# Mutating a minibinder against an SprT-like domain-containing protein

An arginine stands out beside a largely hydrophobic patch on the target, an SprT-like domain-containing protein. A 72-residue helical minibinder is modelled against this surface. All structures and outcomes here are computed rather than measured, and changes in binding reflect how a structure prediction model rates each variant's interface.

Target: MVLLTKQNLRKLYACFVRLPPFCNYRMPAPHKVTFKVVNDLDTYGWFVNDPPRIEISRLCEDFEKINETLLHEMIHCMLWYNKHKDFDAHGDKFNKYAEIVCNLYGYDKEEF

Starting binder: MKLTFEEFVELMDYLVSKLIAKGVSLNEIAKYAKKIIMSIKGSDEISEEVVKEVDEFLKENGLEFPFDASRN

The predicted pose of the binder on its target:
Amino acid sequence: MVLLTKQNLRKLYACFVRLPPFCNYRMPAPHKVTFKVVNDLDTYGWFVNDPPRIEISRLCEDFEKINETLLHEMIHCMLWYNKHKDFDAHGDKFNKYAEIVCNLYGYDKEEF
Amino acid sequence: MKLTFEEFVELMDYLVSKLIAKGVSLNEIAKYAKKIIMSIKGSDEISEEVVKEVDEFLKENGLEFPFDASRN
Repeated sequence: MVLLTKQNLRKLYACFVRLPPFCNYRMPAPHKVTFKVVNDLDTYGWFVNDPPRIEISRLCEDFEKINETLLHEMIHCMLWYNKHKDFDAHGDKFNKYAEIVCNLYGYDKEEF
Repeated sequence: MKLTFEEFVELMDYLVSKLIAKGVSLNEIAKYAKKIIMSIKGSDEISEEVVKEVDEFLKENGLEFPFDASRN
């Protein structure tokens, strides 16, 4: 069983913001983002703006799904923080960065 | 090498923080971060091959692997 905590999510966020592609863009400082672990039965994660919050569901039962879901929500966060109006959609900009992330970290684009 | 999620996060933080301080390129750091992430897909264990590769890279940069090699 994976022990998922908001503290560990913030530390992992702090690691990823210092790595590509996120290191090339403005990102909220780790202490400025709220992290929540939730019991959602249908959705792995959410990004909510103003104030910025990333929620990860306990549906994420292994390290791979946790990392993948966090990176997914970080794309939404990046787009929001850089003032893209379509930050909450899976449009062309989201898909561009999703492909970069999937290629860089070895995730399946179709499952991302 | 078997890790808790907390230990995985500590390894990632160590790798990124120490290698940045040594001036290693972010793309190269991401390469090793990817190796760790890919090694533990579907498990909580880093393969010994990846541990060896990461350890060798850290040593090339004057660093030590952050966990005791004798751990189970």

The arginine is the target's R18, which meets D13, S17 and I20 of binder helix 1. Earlier in that helix, F5 and F8 lie against target L12 and F63. Binder helix 2 runs past target P20 and Y105, and the following loop reaches target F63 and E64.

Each step mutates the working design, the best binder so far, beginning with the starting sequence.

## Step 1: L26->P

L26->P makes the binder more likely to bind, by the model. Near the start of helix 2, leucine rests against target C23, while proline touches both C23 and P20. Proline is often comfortable in a helix's first turn, and its compact ring may suit this part of the target. P26 joins the working design.

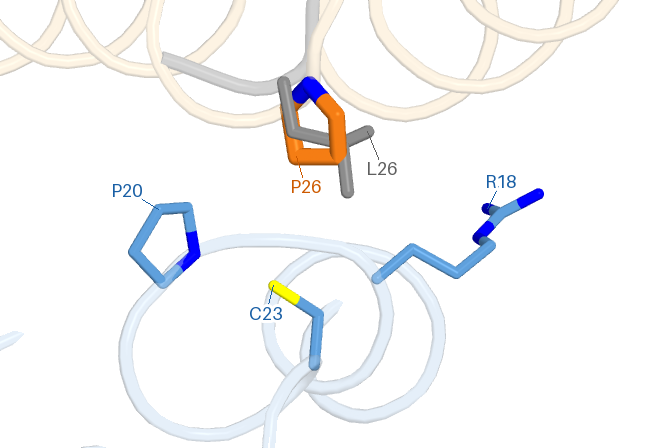
L26->P near target R18, P20 and C23, with the old side chain gray, the new one orange and target residues blue. These views use one predicted model apiece and draw its polar contacts as dashes; the description keeps to bonds found in a majority of the models.

## Step 2: K34->M and I40->L

With K34->M and I40->L, the predicted likelihood of binding is about the same. Methionine keeps lysine's packing against target L104 and Y105 but cannot hydrogen-bond to the backbone of target N103. Further along helix 2, leucine meets target F63 as isoleucine does. Nonpolar packing may be enough at both spots. Neither mutation is kept.

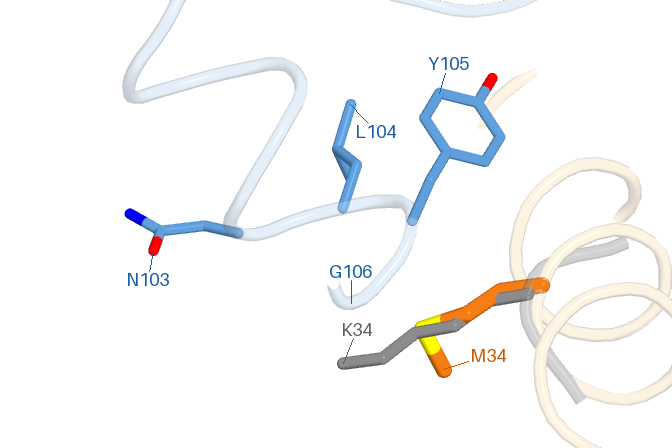
K34->M beside target N103, L104, Y105 and G106.

## Step 3: M12->I and K41->F

M12->I and K41->F leave the binder far less likely to bind, according to the model. In helix 1, methionine reaches target F16, whereas the shorter, branched isoleucine touches C15 instead. In the loop, phenylalanine stays against target E64 but offers the acid no positive charge. Either change could be costly, and the pair is discarded.

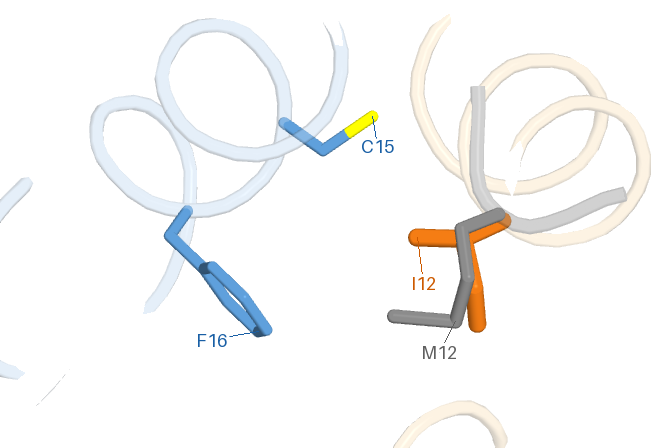
M12->I with target C15 and F16.

## Step 4: I20->V and P26->Y

The model rates the variant with I20->V and P26->Y less likely to bind. Valine loses isoleucine's contact with target R18, and tyrosine keeps target C23 but loses P20. Binder D13 and S17 also let go of R18, and binder I29 leaves target L19. This end of the interface appears to loosen, though the mutations cannot be separated. Both are dropped.

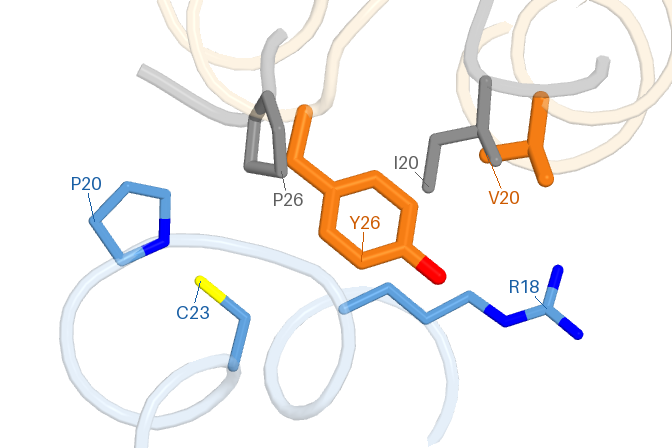
P26->Y and I20->V around target R18, P20 and C23.

## Step 5: D13->E and A30->S

D13->E with A30->S makes little difference to the computed chance of binding. The longer glutamate lies against target K11 and C15 instead of forming a salt bridge with R18, and binder S17 loses its hydrogen bond to that arginine. Serine, in helix 2, retains alanine's contact with target P20. The polar links to R18 seem dispensable in this variant, which is not carried forward.

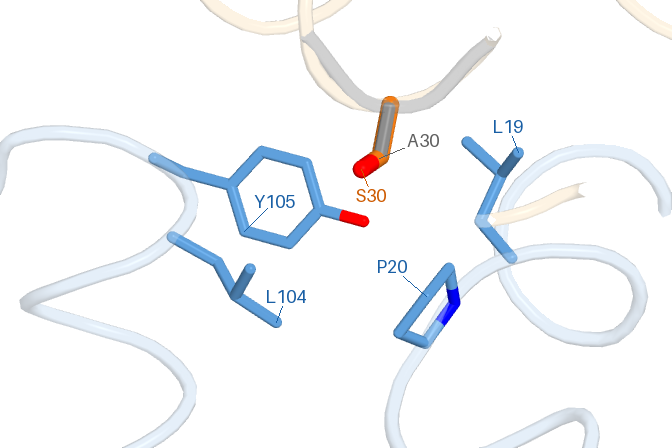
A30->S among target L19, P20, L104 and Y105.

## Step 6: K41->H

After K41->H, the binder is about as likely to bind as before, by the model. Histidine keeps the loop's contact with target E64 and adds one with Y107. It is mostly uncharged at neutral pH, which suggests that a full positive charge is unnecessary here. The working design keeps K41.

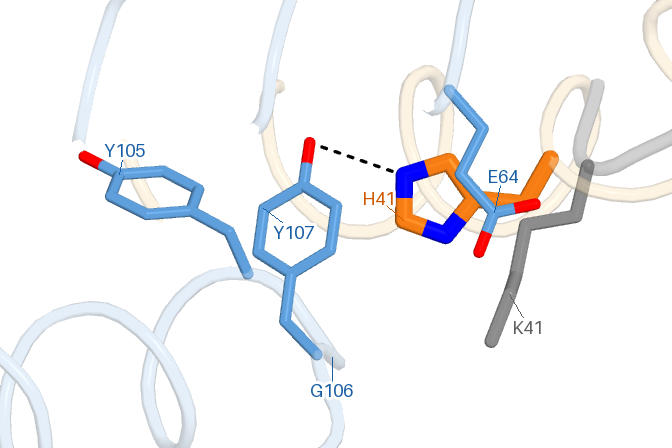
K41->H near target E64, Y105, G106 and Y107.

## Step 7: L3->Q and I29->L

Binding becomes less likely in the model with L3->Q and I29->L. Near the binder's N-terminus, both leucine and glutamine only graze target F63. The clearer change is in helix 2, where isoleucine sits against target L19 and leucine hardly reaches it. Side-chain shape may matter there, although the glutamine could also contribute. Neither is retained.

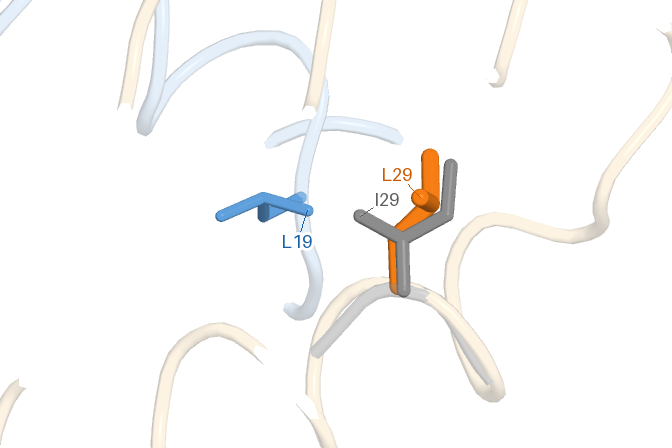
I29->L next to target L19.

## Step 8: D13->P

D13->P makes predicted binding far less likely. The salt bridge to target R18 disappears along with binder S17's hydrogen bond, and proline only brushes target K11 and C15. Step 5 loses the same polar links at no clear cost, so the likelier cause is proline itself. In the middle of helix 1, it removes a backbone hydrogen-bond donor and can bend the helix. D13 stays.

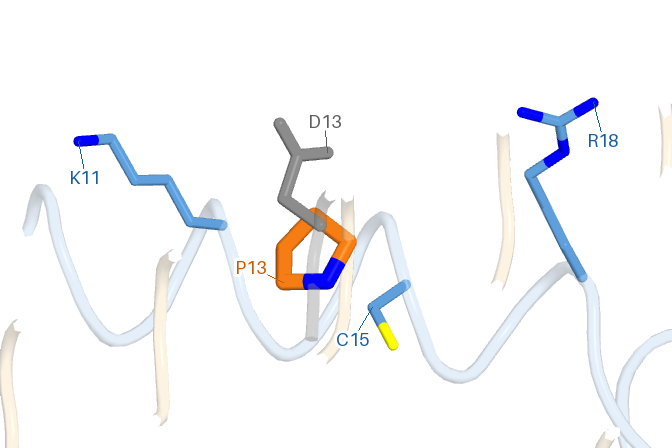
D13->P with target K11, C15 and R18.

## Step 9: L3->I and E6->V

The model finds binding about equally likely with L3->I and E6->V. Isoleucine settles more closely against target F63 than leucine does. In helix 1, glutamate skims target N8, and valine skims target L3 and N8. Both positions appear peripheral, and the working design is unchanged.

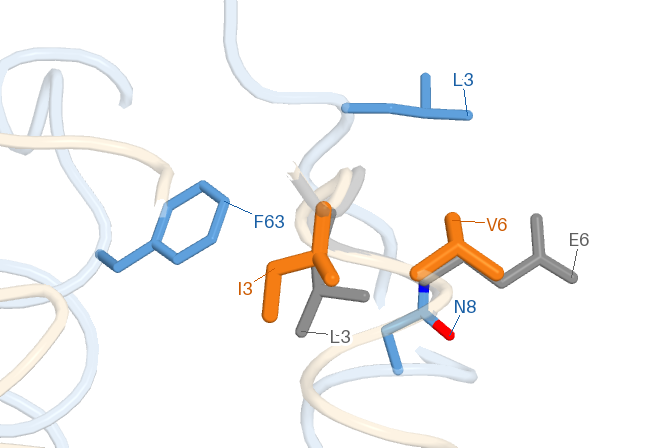
E6->V and L3->I near target L3, N8 and F63.

## Step 10: I40->A and D44->N

Together, I40->A and D44->N make the binder more likely to bind, by the model. Alanine still touches target F63 from the end of helix 2. In the loop, asparagine keeps aspartate's contact with F63, adds target D62 and hydrogen-bonds to the F63 backbone.

Less bulk and one less negative charge may let the binder settle beside target D62 and E64, but neither mutation is tested alone. The gain comes despite binder D13 losing its salt bridge to target R18. Both mutations enter the working design.

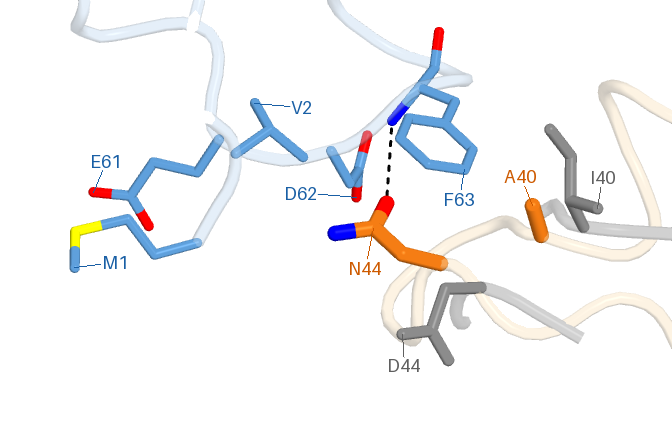
D44->N and I40->A by target M1, V2, E61, D62 and F63.

## Step 11: N44->I

N44->I lowers the modelled likelihood of binding. Isoleucine stays against target F63 but gives up the backbone hydrogen bond and the contact with target D62. Binder I37 also loses touch with target E64. One possibility is that a side chain branched so close to the backbone restricts this loop unfavorably. N44 is retained.

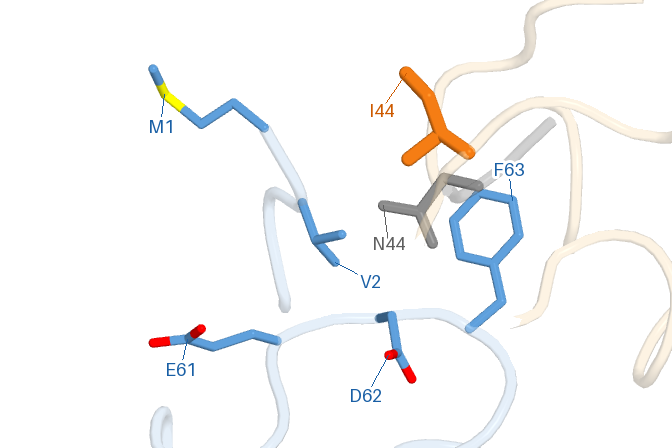
N44->I by target M1, V2, E61, D62 and F63.

## Step 12: E6->H and F8->W

With E6->H and F8->W, the binder is neither clearly more nor less likely to bind in the model. Histidine turns a glancing contact with target N8 into a hydrogen bond, and binder E10 gains a salt bridge to target K11. Tryptophan keeps target F63 but loses phenylalanine's contacts with L12 and N67. The gains and losses may cancel, and both mutations are set aside.

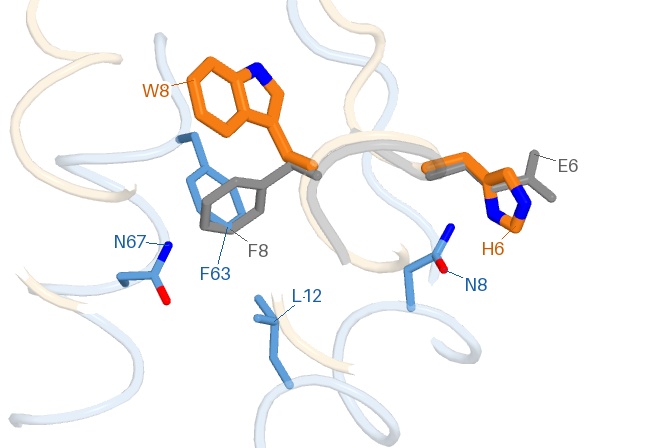
F8->W and E6->H with target N8, L12, F63 and N67.

## Step 13: V50->T

V50->T leaves the predicted chance of binding essentially unchanged. This position is in helix 3, and neither residue makes lasting contact with the target. Threonine also resembles valine in shape, so little effect is unsurprising. V50 remains.

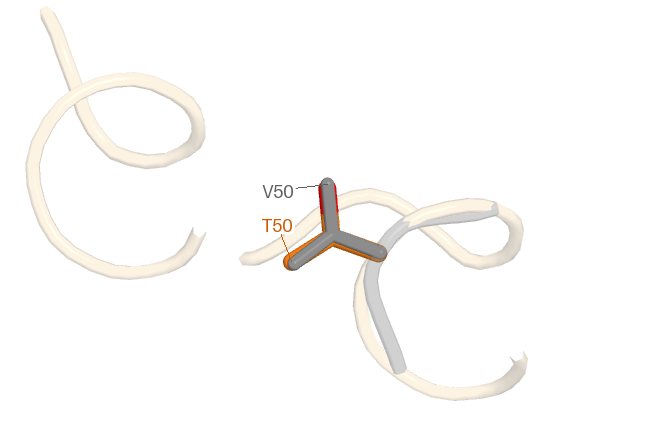
V50->T, with no target residue close enough to draw.

## Step 14: N44->L

By the model, N44->L is about as likely to bind as the working design. Leucine gives up target D62 and F63, including the hydrogen bond, and only grazes target M1. Meanwhile binder M12 and I37 gain contact with F63. Losing that hydrogen bond therefore seems insufficient to explain step 11, and side-chain shape may matter more. The mutation is not kept.

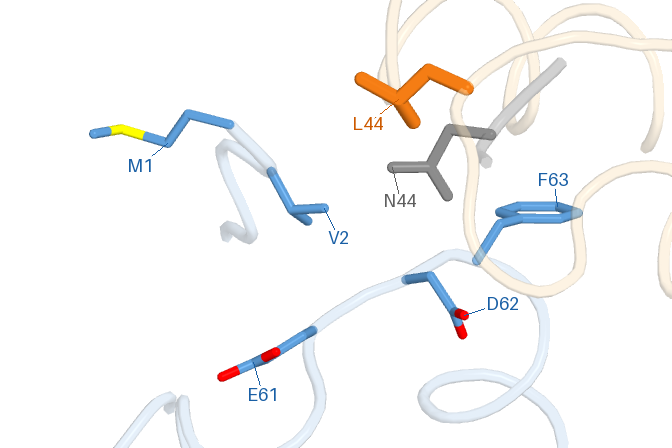
N44->L by target M1, V2, E61, D62 and F63.

## Step 15: P26->I

The binder is less likely to bind with P26->I, the model predicts. Proline now touches only target P20, while isoleucine touches L19 as well, so the local contacts do not explain the decline. Farther away, binder M12 loses target L12 and F16. Proline's advantage over both leucine and isoleucine may come from how it sets the start of helix 2. P26 stays.

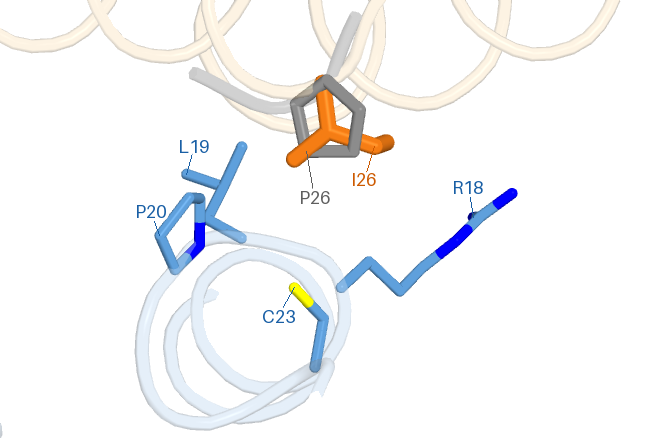
P26->I near target R18, L19, P20 and C23.

## Step 16: E6->T and N44->H

E6->T and N44->H barely shift the computed likelihood of binding. Threonine hydrogen-bonds to target N8, which glutamate only skims. Histidine keeps target D62 and F63, adds V2, and hydrogen-bonds to the backbone of E61 instead of F63. The loop apparently accommodates another polar residue, but the pair is not adopted.

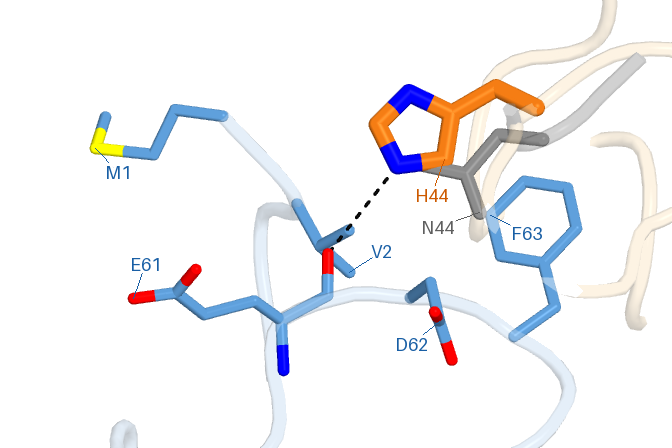
N44->H by target M1, V2, E61, D62 and F63.

## Step 17: F8->L and I20->L

F8->L and I20->L yield a binder that the model finds more likely to bind. L8 keeps target F63 while giving up L12 and N67, and L20 lies against target R18 as isoleucine does. Around them, binder V9 gains target L12, binder M12 gains target F63, and binder D13 regains its salt bridge to R18.

Leucine favors helices, and these changes may seat helix 1 better, though their separate shares are unknown. Both join the working design.

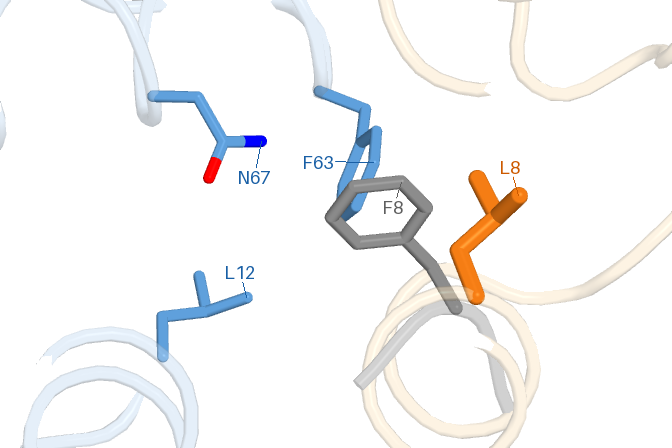
F8->L with target L12, F63 and N67.

## Step 18: N27->H and A30->V

Predicted binding is about as likely after N27->H and A30->V. In helix 2, histidine grazes target P20 as asparagine does and also brushes L104. Valine keeps alanine's contacts with target P20 and Y105. There seems to be room for a little more bulk, with no evident benefit. Neither mutation is kept.

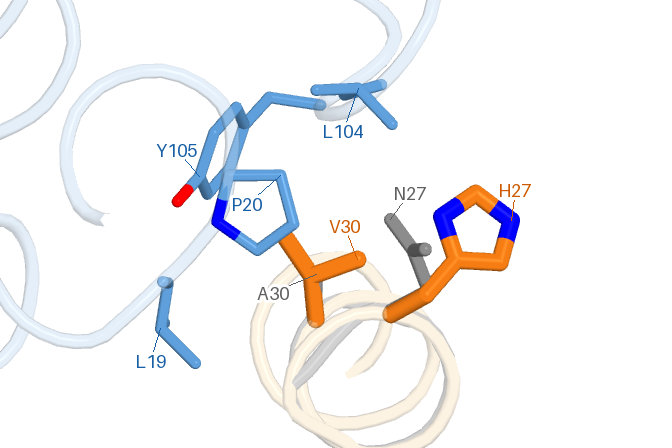
A30->V and N27->H among target L19, P20, L104 and Y105.

## Step 19: F5->L and K41->D

F5->L with K41->D leaves the binder roughly as likely to bind, by the model. Leucine loses target N8 but keeps V2, L4, F63 and I66, suggesting that an aromatic ring is optional there. Aspartate still touches target E64, now placing a negative charge near both E64 and D62. The expected repulsion produces no clear penalty in this pair. The working design stays as it is.

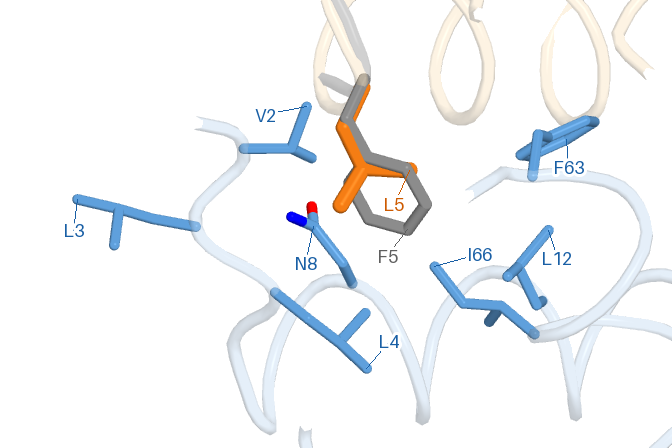
F5->L among target V2, L3, L4, N8, L12, F63 and I66.

## The final design

The best design comes from step 17 and carries F8->L, I20->L, L26->P, I40->A and D44->N. By the model, it is far more likely to bind than the starting binder, and its interface is predicted with confidence.

Final binder: MKLTFEELVELMDYLVSKLLAKGVSPNEIAKYAKKIIMSAKGSNEISEEVVKEVDEFLKENGLEFPFDASRN

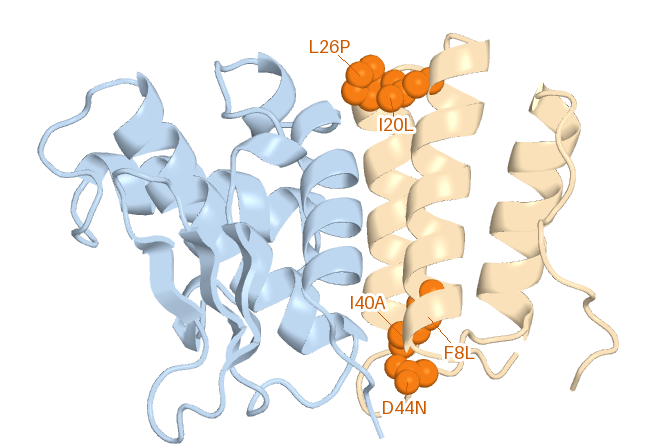
The final complex, with the target pale blue, the binder pale orange and side chains that differ from the start as orange spheres.

## What the predictions favor

The predictions favor nonpolar cover for target F63, supplied by binder F5, L8, M12, I37 and A40. Binder V9 and M12 meet target L12, while M12 and I37 reach target F16. Leucine appears adequate at position 5, and alanine suffices at 40.

Around target R18, the favored arrangement has binder V16 and L20 packing against the arginine while D13 and S17 supply polar partners. Those polar links can lapse without a clear penalty, so an intact helix probably matters more. Binder V16 and I29 cover target L19, a small residue at 30 meets target P20 and Y105, and binder K34 and M38 lie along target Y105 to Y107.

Proline is favored at binder position 26, and asparagine is a reasonable choice at 44, although neither holds a steady target contact in the final model. Position 41 tolerates varied polar side chains beside target E64.

The predictions argue most directly against proline at 13 and isoleucine at 26 or 44. They also disfavor M12->I with K41->F, I20->V with P26->Y, and L3->Q with I29->L, without showing which member of each pair is responsible.